The target is a transcriptional regulator.

Target sequence: MSSPTEATIIRIEEDQTLRYLEGFKLVVDTLMENLIESDLVIFKMRFLEAGMTWEDVAEKLNKTTRYINSRRKVIAKRFIELKGY

Starting nanobody, numbered sequentially along the chain: QVQLQESGGGLVQAGGSLRLSCAASGSVSRLALMGWYRQAPGKQREFVAISIAGSTLYAGSVKGRFTISRDNAKNTVYLQMNSLEPEDTAVYYCNVTKRGREYWGQGTQVTVSA

A model of the two together, with the target as the first chain:
């Protein structure tokens, strides 16, 4: 273990990181509760399990890239609104 | 290294039901995208249903008639197809997408007679 001062600083930084991650999780959970189902699936494909590019999502759902880009903007706007910007 | 085995296809009269199964072998996350696609003769393969991380999505033409479900303990996804119509005649493919990789089954034929 590091010195008492260094250990205290590390603990403070870990607490701040945890609070940030908890806040981020709340925003993401709230976003997912408020998206319509088609946008929720798009979000999950891009960011959670499937690891797909936006182009991959369009192809998978038989949609144009223009359609996916419009939904991407809606998802981003909802996230920004929930984060308080 | 995911291998997919579909089953449950066959011939059915219009208005009937079929249940398709797709068993995945290998390492498949219970949060991976699993879904069903179909290809009728002379047409492009089309999306039917997707299950990802507790959410589902259906093509408009099958919504209310088809139900996707999955059993994560068995690494199996199902497609319950009710009120079948001749337009549902196609080869049905199971698909798993995991971190940029896609896995497809061999397909199972569904034929709906008038």

All structures and binding effects here are computed, and only experiments could confirm them.

## Design 1: position 52

What does p.Ile52Gln do in the nanobody's CDR2? The starting design has no reliable placement on the target, so its contacts are unknown.

Prediction: It is predicted to bind worse. Placement stays uncertain, leaving no contacts to explain why.

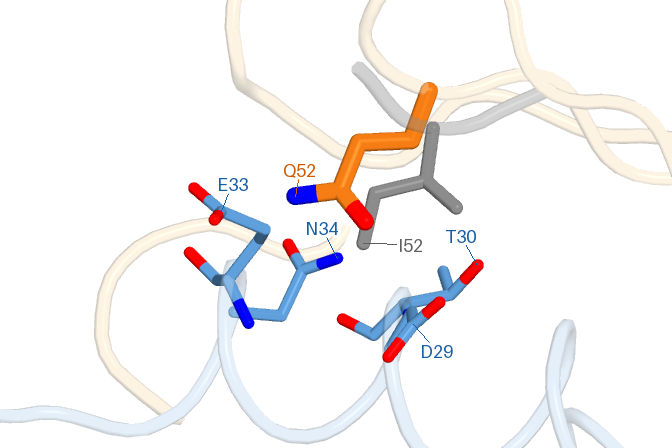
p.Ile52Gln near target Thr30, Glu33 and Asn34, with the old binder overlaid on the new pose (old side chain gray, new orange, target blue). In every panel, a dashed line is a polar contact in that particular model; only those that persist from model to model count as bonds in the text.

## Design 2: a charge at 52

How does p.Ile52Glu, an acidic replacement for the same isoleucine, compare with the start?

Prediction: Predicted binding is reduced, again without a dependable pose. Both polar replacements fare worse, hinting that this position prefers a hydrophobic side chain.

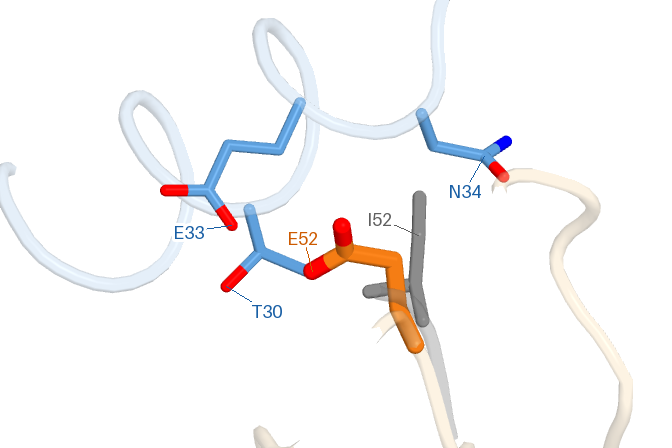
p.Ile52Glu near target Thr30, Glu33 and Asn34, old binder overlaid on the new pose.

## Design 3: CDR2 and CDR3

What happens when p.Ile52Tyr/p.Gly100Ala/p.Glu102Pro adds a ring to CDR2 and stiffens CDR3? None of the old residues has known contacts.

Prediction: This is a poorer predicted binder than the start. Its pose is unresolved, and no single mutation can be blamed.

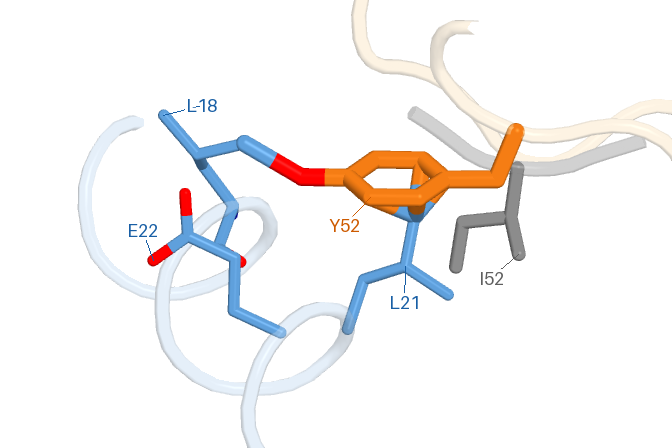
p.Ile52Tyr near target Leu18, Leu21 and Glu22, old binder overlaid on the new pose.

## Design 4: position 55

What follows from p.Ser55Asn, which enlarges a polar CDR2 residue with no established partner?

Prediction: The design is predicted to bind worse than the start. With no trustworthy placement, the cause is unclear.

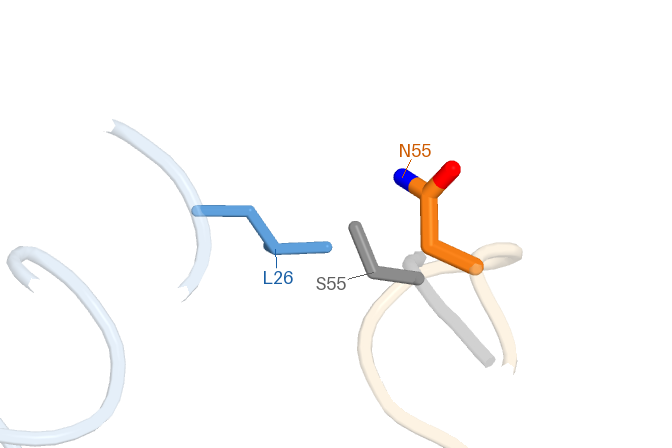
p.Ser55Asn near target Leu26, old binder overlaid on the new pose.

## Design 5: aromatic rings

How does p.Leu31Tyr/p.Leu33Phe/p.Asn95Phe fare, putting rings at CDR1 and CDR3 positions whose contacts are unknown?

Prediction: Predicted binding is reduced relative to the start. No clear interface emerges, and the mutations' effects cannot be separated.

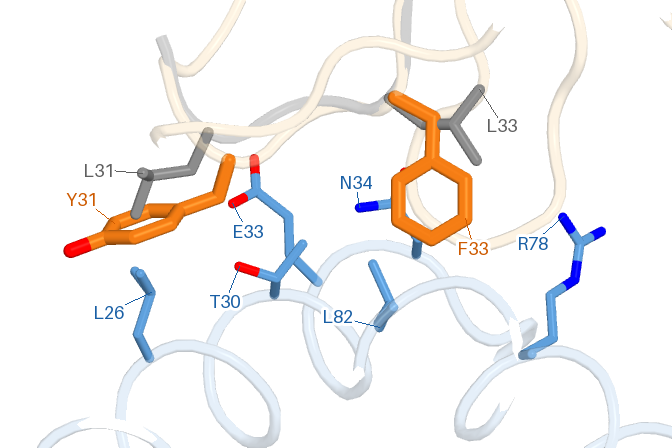
p.Leu31Tyr/p.Leu33Phe near target Leu26, Thr30, Glu33 and Arg78, old binder overlaid on the new pose.

## Design 6: position 100

What does p.Gly100Ser do to CDR3, where the flexible glycine has no defined partner?

Prediction: It is predicted to bind better and becomes the best design so far. A credible pose appears, with Ser100 hydrogen bonding backbone to backbone with target Ala50 and also bonding to the backbone of target Gly51. Replacing glycine may steady CDR3 against this target loop.

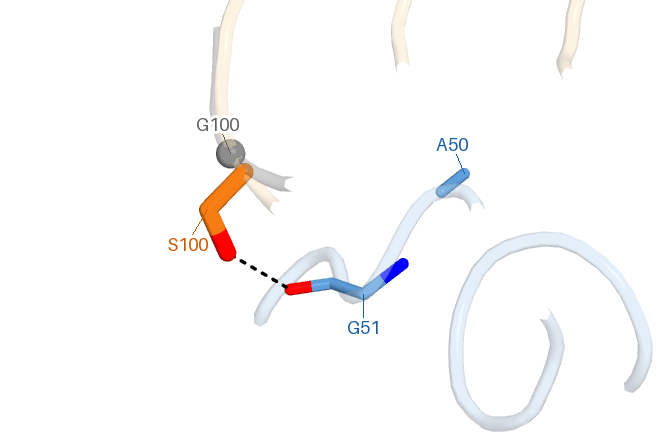
p.Gly100Ser with target Ala50 and Gly51.

## Design 7: position 54

What is the effect of adding p.Gly54Ile? This CDR2 glycine only grazes target Lys44.

Prediction: Predicted binding is greatly reduced, and the pose becomes unreliable. The loop may need glycine's backbone freedom or lack room for a large side chain.

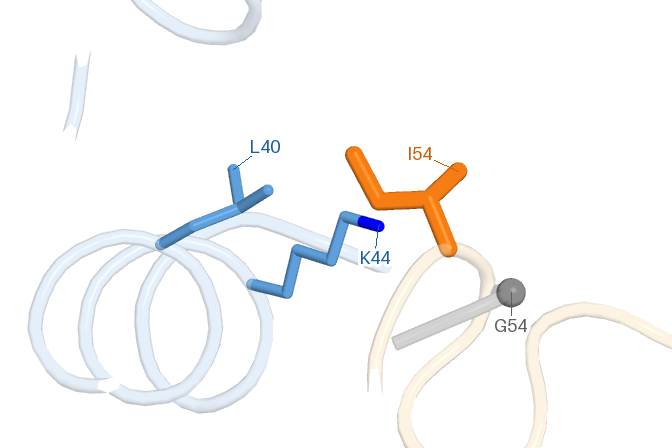
p.Gly54Ile near target Leu40 and Lys44, variant overlaid on the earlier pose.

## Design 8: CDR1 and CDR2

How does p.Leu31Glu/p.Ile50Thr/p.Gly54Arg compare with the best design so far? Leu31 brushes target Glu49, Ile50 rests against target Val41 and Met45, and Gly54 skims target Lys44.

Prediction: It is a poorer predicted binder, with no dependable placement. Weaker hydrophobic packing, the loss of glycine, or like charges near target Glu49 and Lys44 could each contribute.

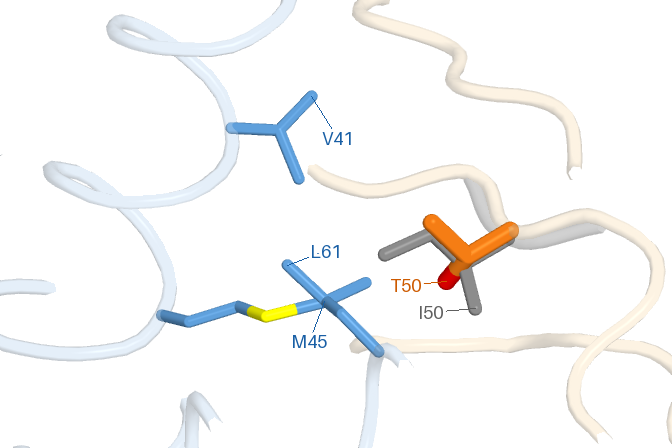
p.Ile50Thr with target Val41, Met45 and Leu61.

## Design 9: position 56

What happens with p.Thr56Leu, given that this CDR2 threonine hydrogen bonds to target Glu37?

Prediction: Predicted binding is essentially unchanged, and the mutation is not kept. Leu56 bonds to Glu37 through its backbone, and binder Ser55 gains a hydrogen bond to the same glutamate, perhaps making the threonine hydroxyl dispensable.

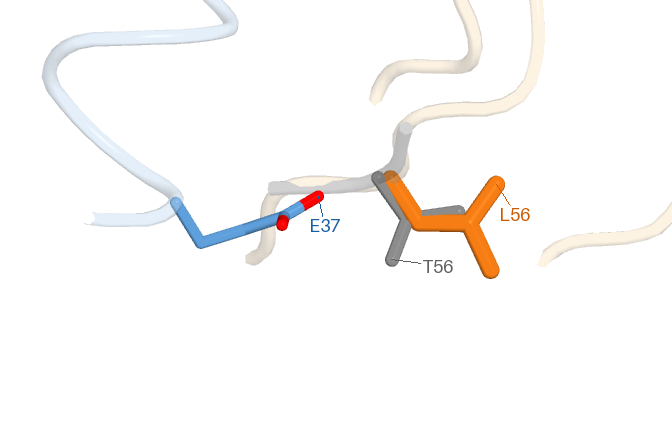
p.Thr56Leu with target Glu37.

## Design 10: methionine at 100

What does p.Ser100Met change? Ser100 hydrogen bonds to the backbone of target Ala50 and Gly51.

Prediction: Predicted binding is about the same, so serine stays. Met100 keeps the backbone bond to Ala50 and lies against Gly51 instead of bonding to it. The shared backbone contact probably matters more than the hydroxyl.

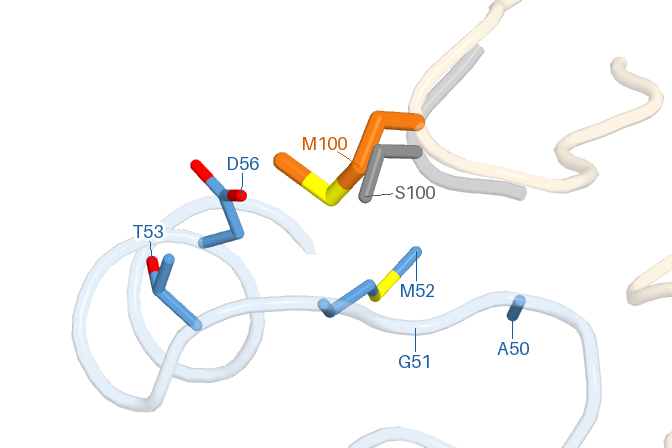
p.Ser100Met with target Ala50, Gly51, Met52, Thr53 and Asp56.

## Design 11: a charge at 55

How does p.Ser55Asp fare? In the best design so far, Ser55 nestles against target Lys44 and hydrogen bonds to it.

Prediction: The design is predicted to bind worse and loses its clear placement. Aspartate could in principle pair with lysine, but asparagine also fared worse here, suggesting that serine's small size matters.

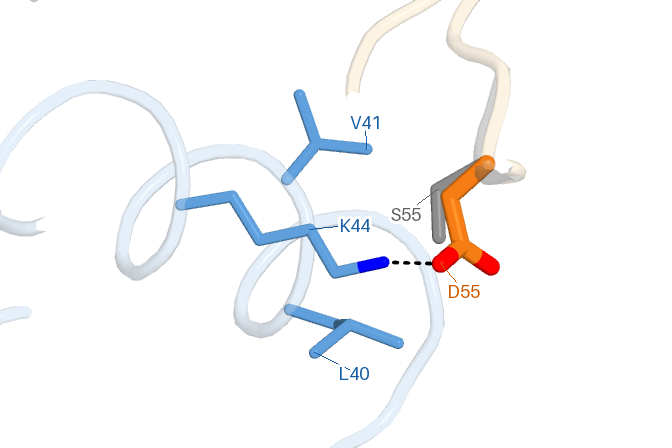
p.Ser55Asp with target Leu40, Val41 and Lys44.

## Design 12: position 97

What follows from p.Thr97Phe in CDR3? Thr97 touches target Met52 and hydrogen bonds to target Lys60.

Prediction: Predicted binding is improved, making this the best design so far, with Ser100 and Phe97. The ring contacts target Ala50, Met52, Asp56 and Lys60. Covering more surface, including methionine and lysine's hydrocarbon stem, likely outweighs the lost hydrogen bond.

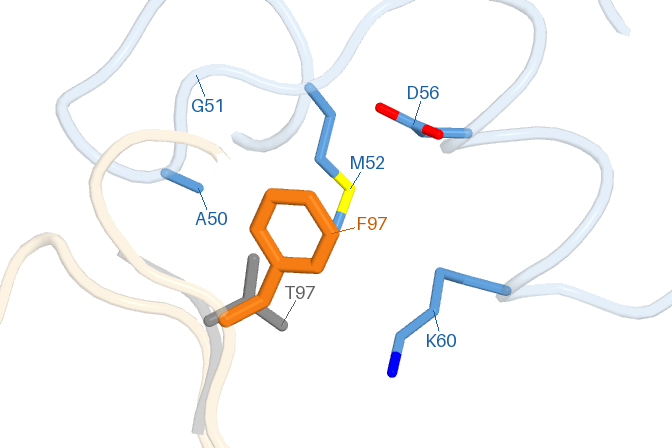
p.Thr97Phe with target Ala50, Gly51, Met52, Asp56 and Lys60.

## Design 13: arginine at 52

What does p.Ile52Arg do, now that Ile52 sits against target Lys44 and Met45?

Prediction: It is a much poorer predicted binder, and its placement is uncertain. Arginine would bring positive charge beside Lys44 and disturb hydrophobic packing. Every replacement tried here is more polar than isoleucine, which may explain their shared direction.

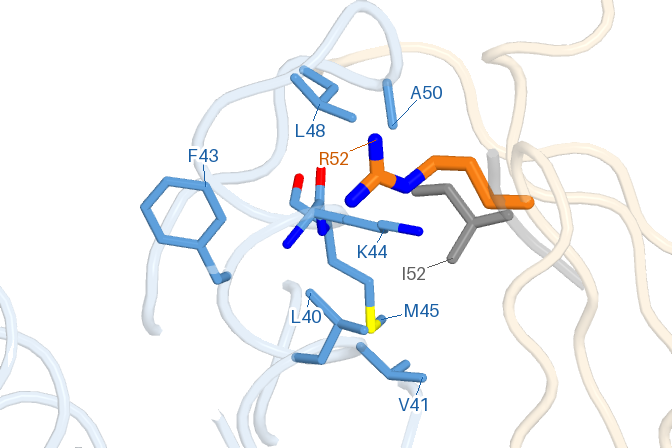
p.Ile52Arg near target Val41, Lys44, Met45 and Leu48, variant overlaid on the earlier pose.

## Design 14: CDR1 and CDR3

How does p.Leu31Lys/p.Ala32Asp/p.Glu102Asp fare? Leu31 now leans on target Glu49, Ala32 grazes it, and Glu102 lies along target Lys60, forming a salt bridge.

Prediction: It is predicted to bind far better, and all three mutations join the best design so far. Lys31 lightly touches target Leu48 and Glu49, Asp32 sits against Glu49 despite their like charges, and Asp102 keeps the salt bridge.

Binder Leu33 gains a backbone hydrogen bond to Glu49 and contact with Lys60. Binder Phe97 also reaches Glu49, while binder Ser29 loses its hydrogen bond there. CDR1 may be seated more favorably, but no mutation can be credited alone.

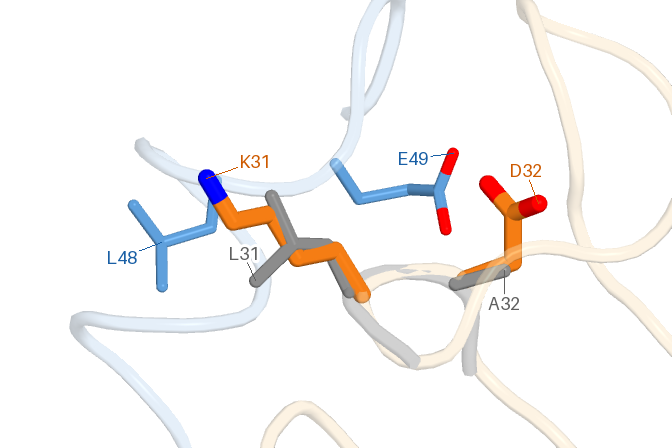
p.Leu31Lys/p.Ala32Asp with target Leu48 and Glu49.

## Design 15: positions 56, 97 and 102

What happens with p.Thr56Gln/p.Phe97Met/p.Asp102Lys? Thr56 now just brushes target Glu37 and Val41. Phe97 covers target Glu49, Gly51, Met52, Asp56 and Lys60, and Asp102 pairs with that lysine.

Prediction: Predicted binding is sharply reduced, with no reliable pose. Reversing the charge facing Lys60 and removing the ring are both plausible causes, though neither is tested alone.

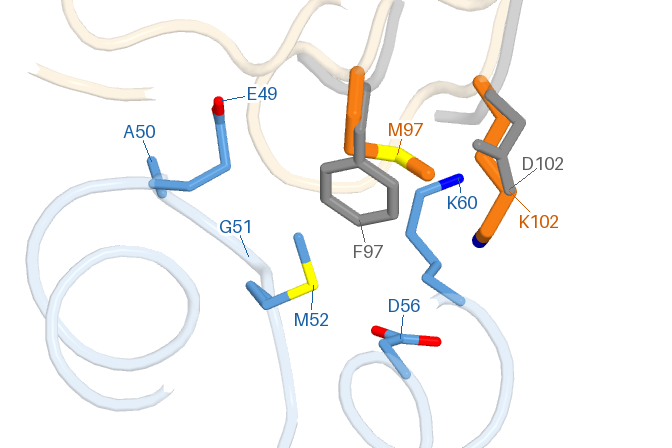
p.Phe97Met/p.Asp102Lys near target Glu49, Met52, Asp56 and Lys60, variant overlaid on the earlier pose.

## Design 16: position 99

What is the effect of p.Arg99Tyr in CDR3? Arg99 shares a backbone hydrogen bond with target Ala50.

Prediction: Predicted binding is roughly unchanged, and arginine is retained. Tyr99 makes no lasting target contact. Binder Asp32, Lys63 and Phe97 also lose contacts with target Glu49, Glu37 and Asp56, respectively. The contacts do not explain why these losses cost so little.

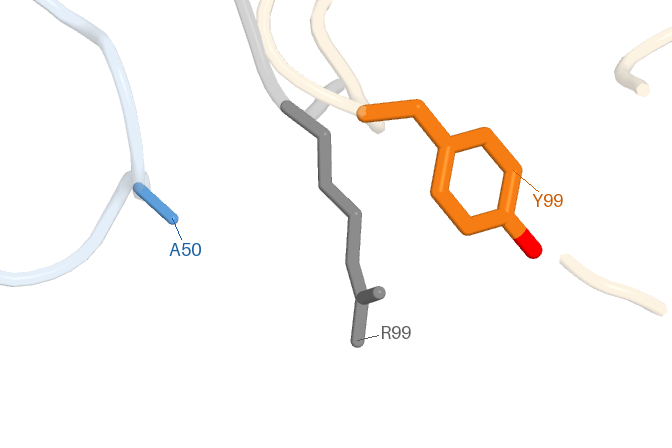
p.Arg99Tyr with target Ala50.

## Design 17: position 50

What does p.Ile50Tyr do in CDR2, where isoleucine fits against target Val41 and Met45?

Prediction: The design is predicted to bind far worse. The nanobody adopts a different pose, with Tyr50 against target Leu82. Tyrosine is probably too bulky for the original site. Together with the threonine in design 8, this suggests a need for a medium-sized hydrophobic residue.

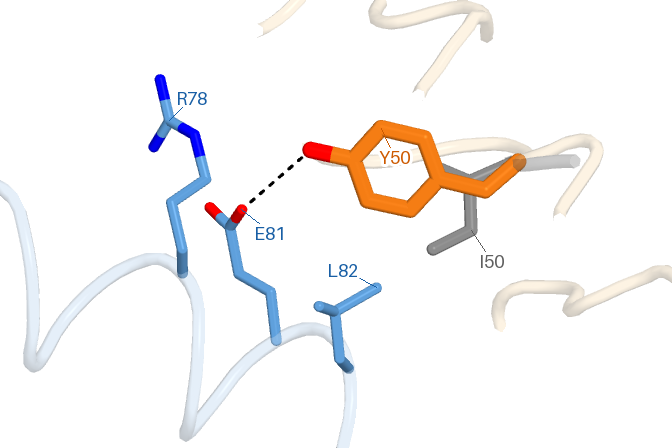
p.Ile50Tyr near target Arg78, Glu81 and Leu82, old binder overlaid on the new pose.

## What the predictions favor

Design 14, carrying p.Leu31Lys/p.Ala32Asp/p.Thr97Phe/p.Gly100Ser/p.Glu102Asp, is the best overall. It is predicted to bind far better than the start, with moderate confidence in its interface.

Final sequence: QVQLQESGGGLVQAGGSLRLSCAASGSVSRKDLMGWYRQAPGKQREFVAISIAGSTLYAGSVKGRFTISRDNAKNTVYLQMNSLEPEDTAVYYCNVFKRSRDYWGQGTQVTVSA

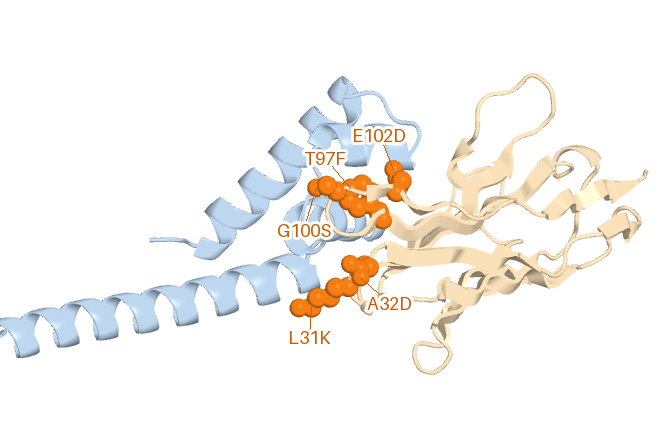
The final complex, with the target pale blue, the binder pale orange and the mutated side chains as orange spheres.

Against the target helix bearing Val41, Lys44 and Met45, the predictions favor aliphatic Ile50 and Ile52 in the binder, with small Gly54 and Ser55 alongside. Binder Leu33, Phe47 and Leu57 extend the hydrophobic contact across target Met45, Leu61 and Val41.

At the target loop from Glu49 to Met52, they favor aromatic Phe97 and backbone hydrogen bonds from binder positions 33 and 100, the latter accepting serine or methionine. Binder Lys31 and Asp32 are supported only as a set with Asp102. Target Lys60 is met by an acidic side chain at binder position 102 and by hydrogen bonds from binder Tyr37 and Asn95.

Binder positions 56 and 99 tolerate leucine and tyrosine, respectively. The predictions argue against polar or charged residues at 52, bulk at 50 and 54, and asparagine or aspartate at 55. Less directly, they also discourage a positive charge facing target Lys60.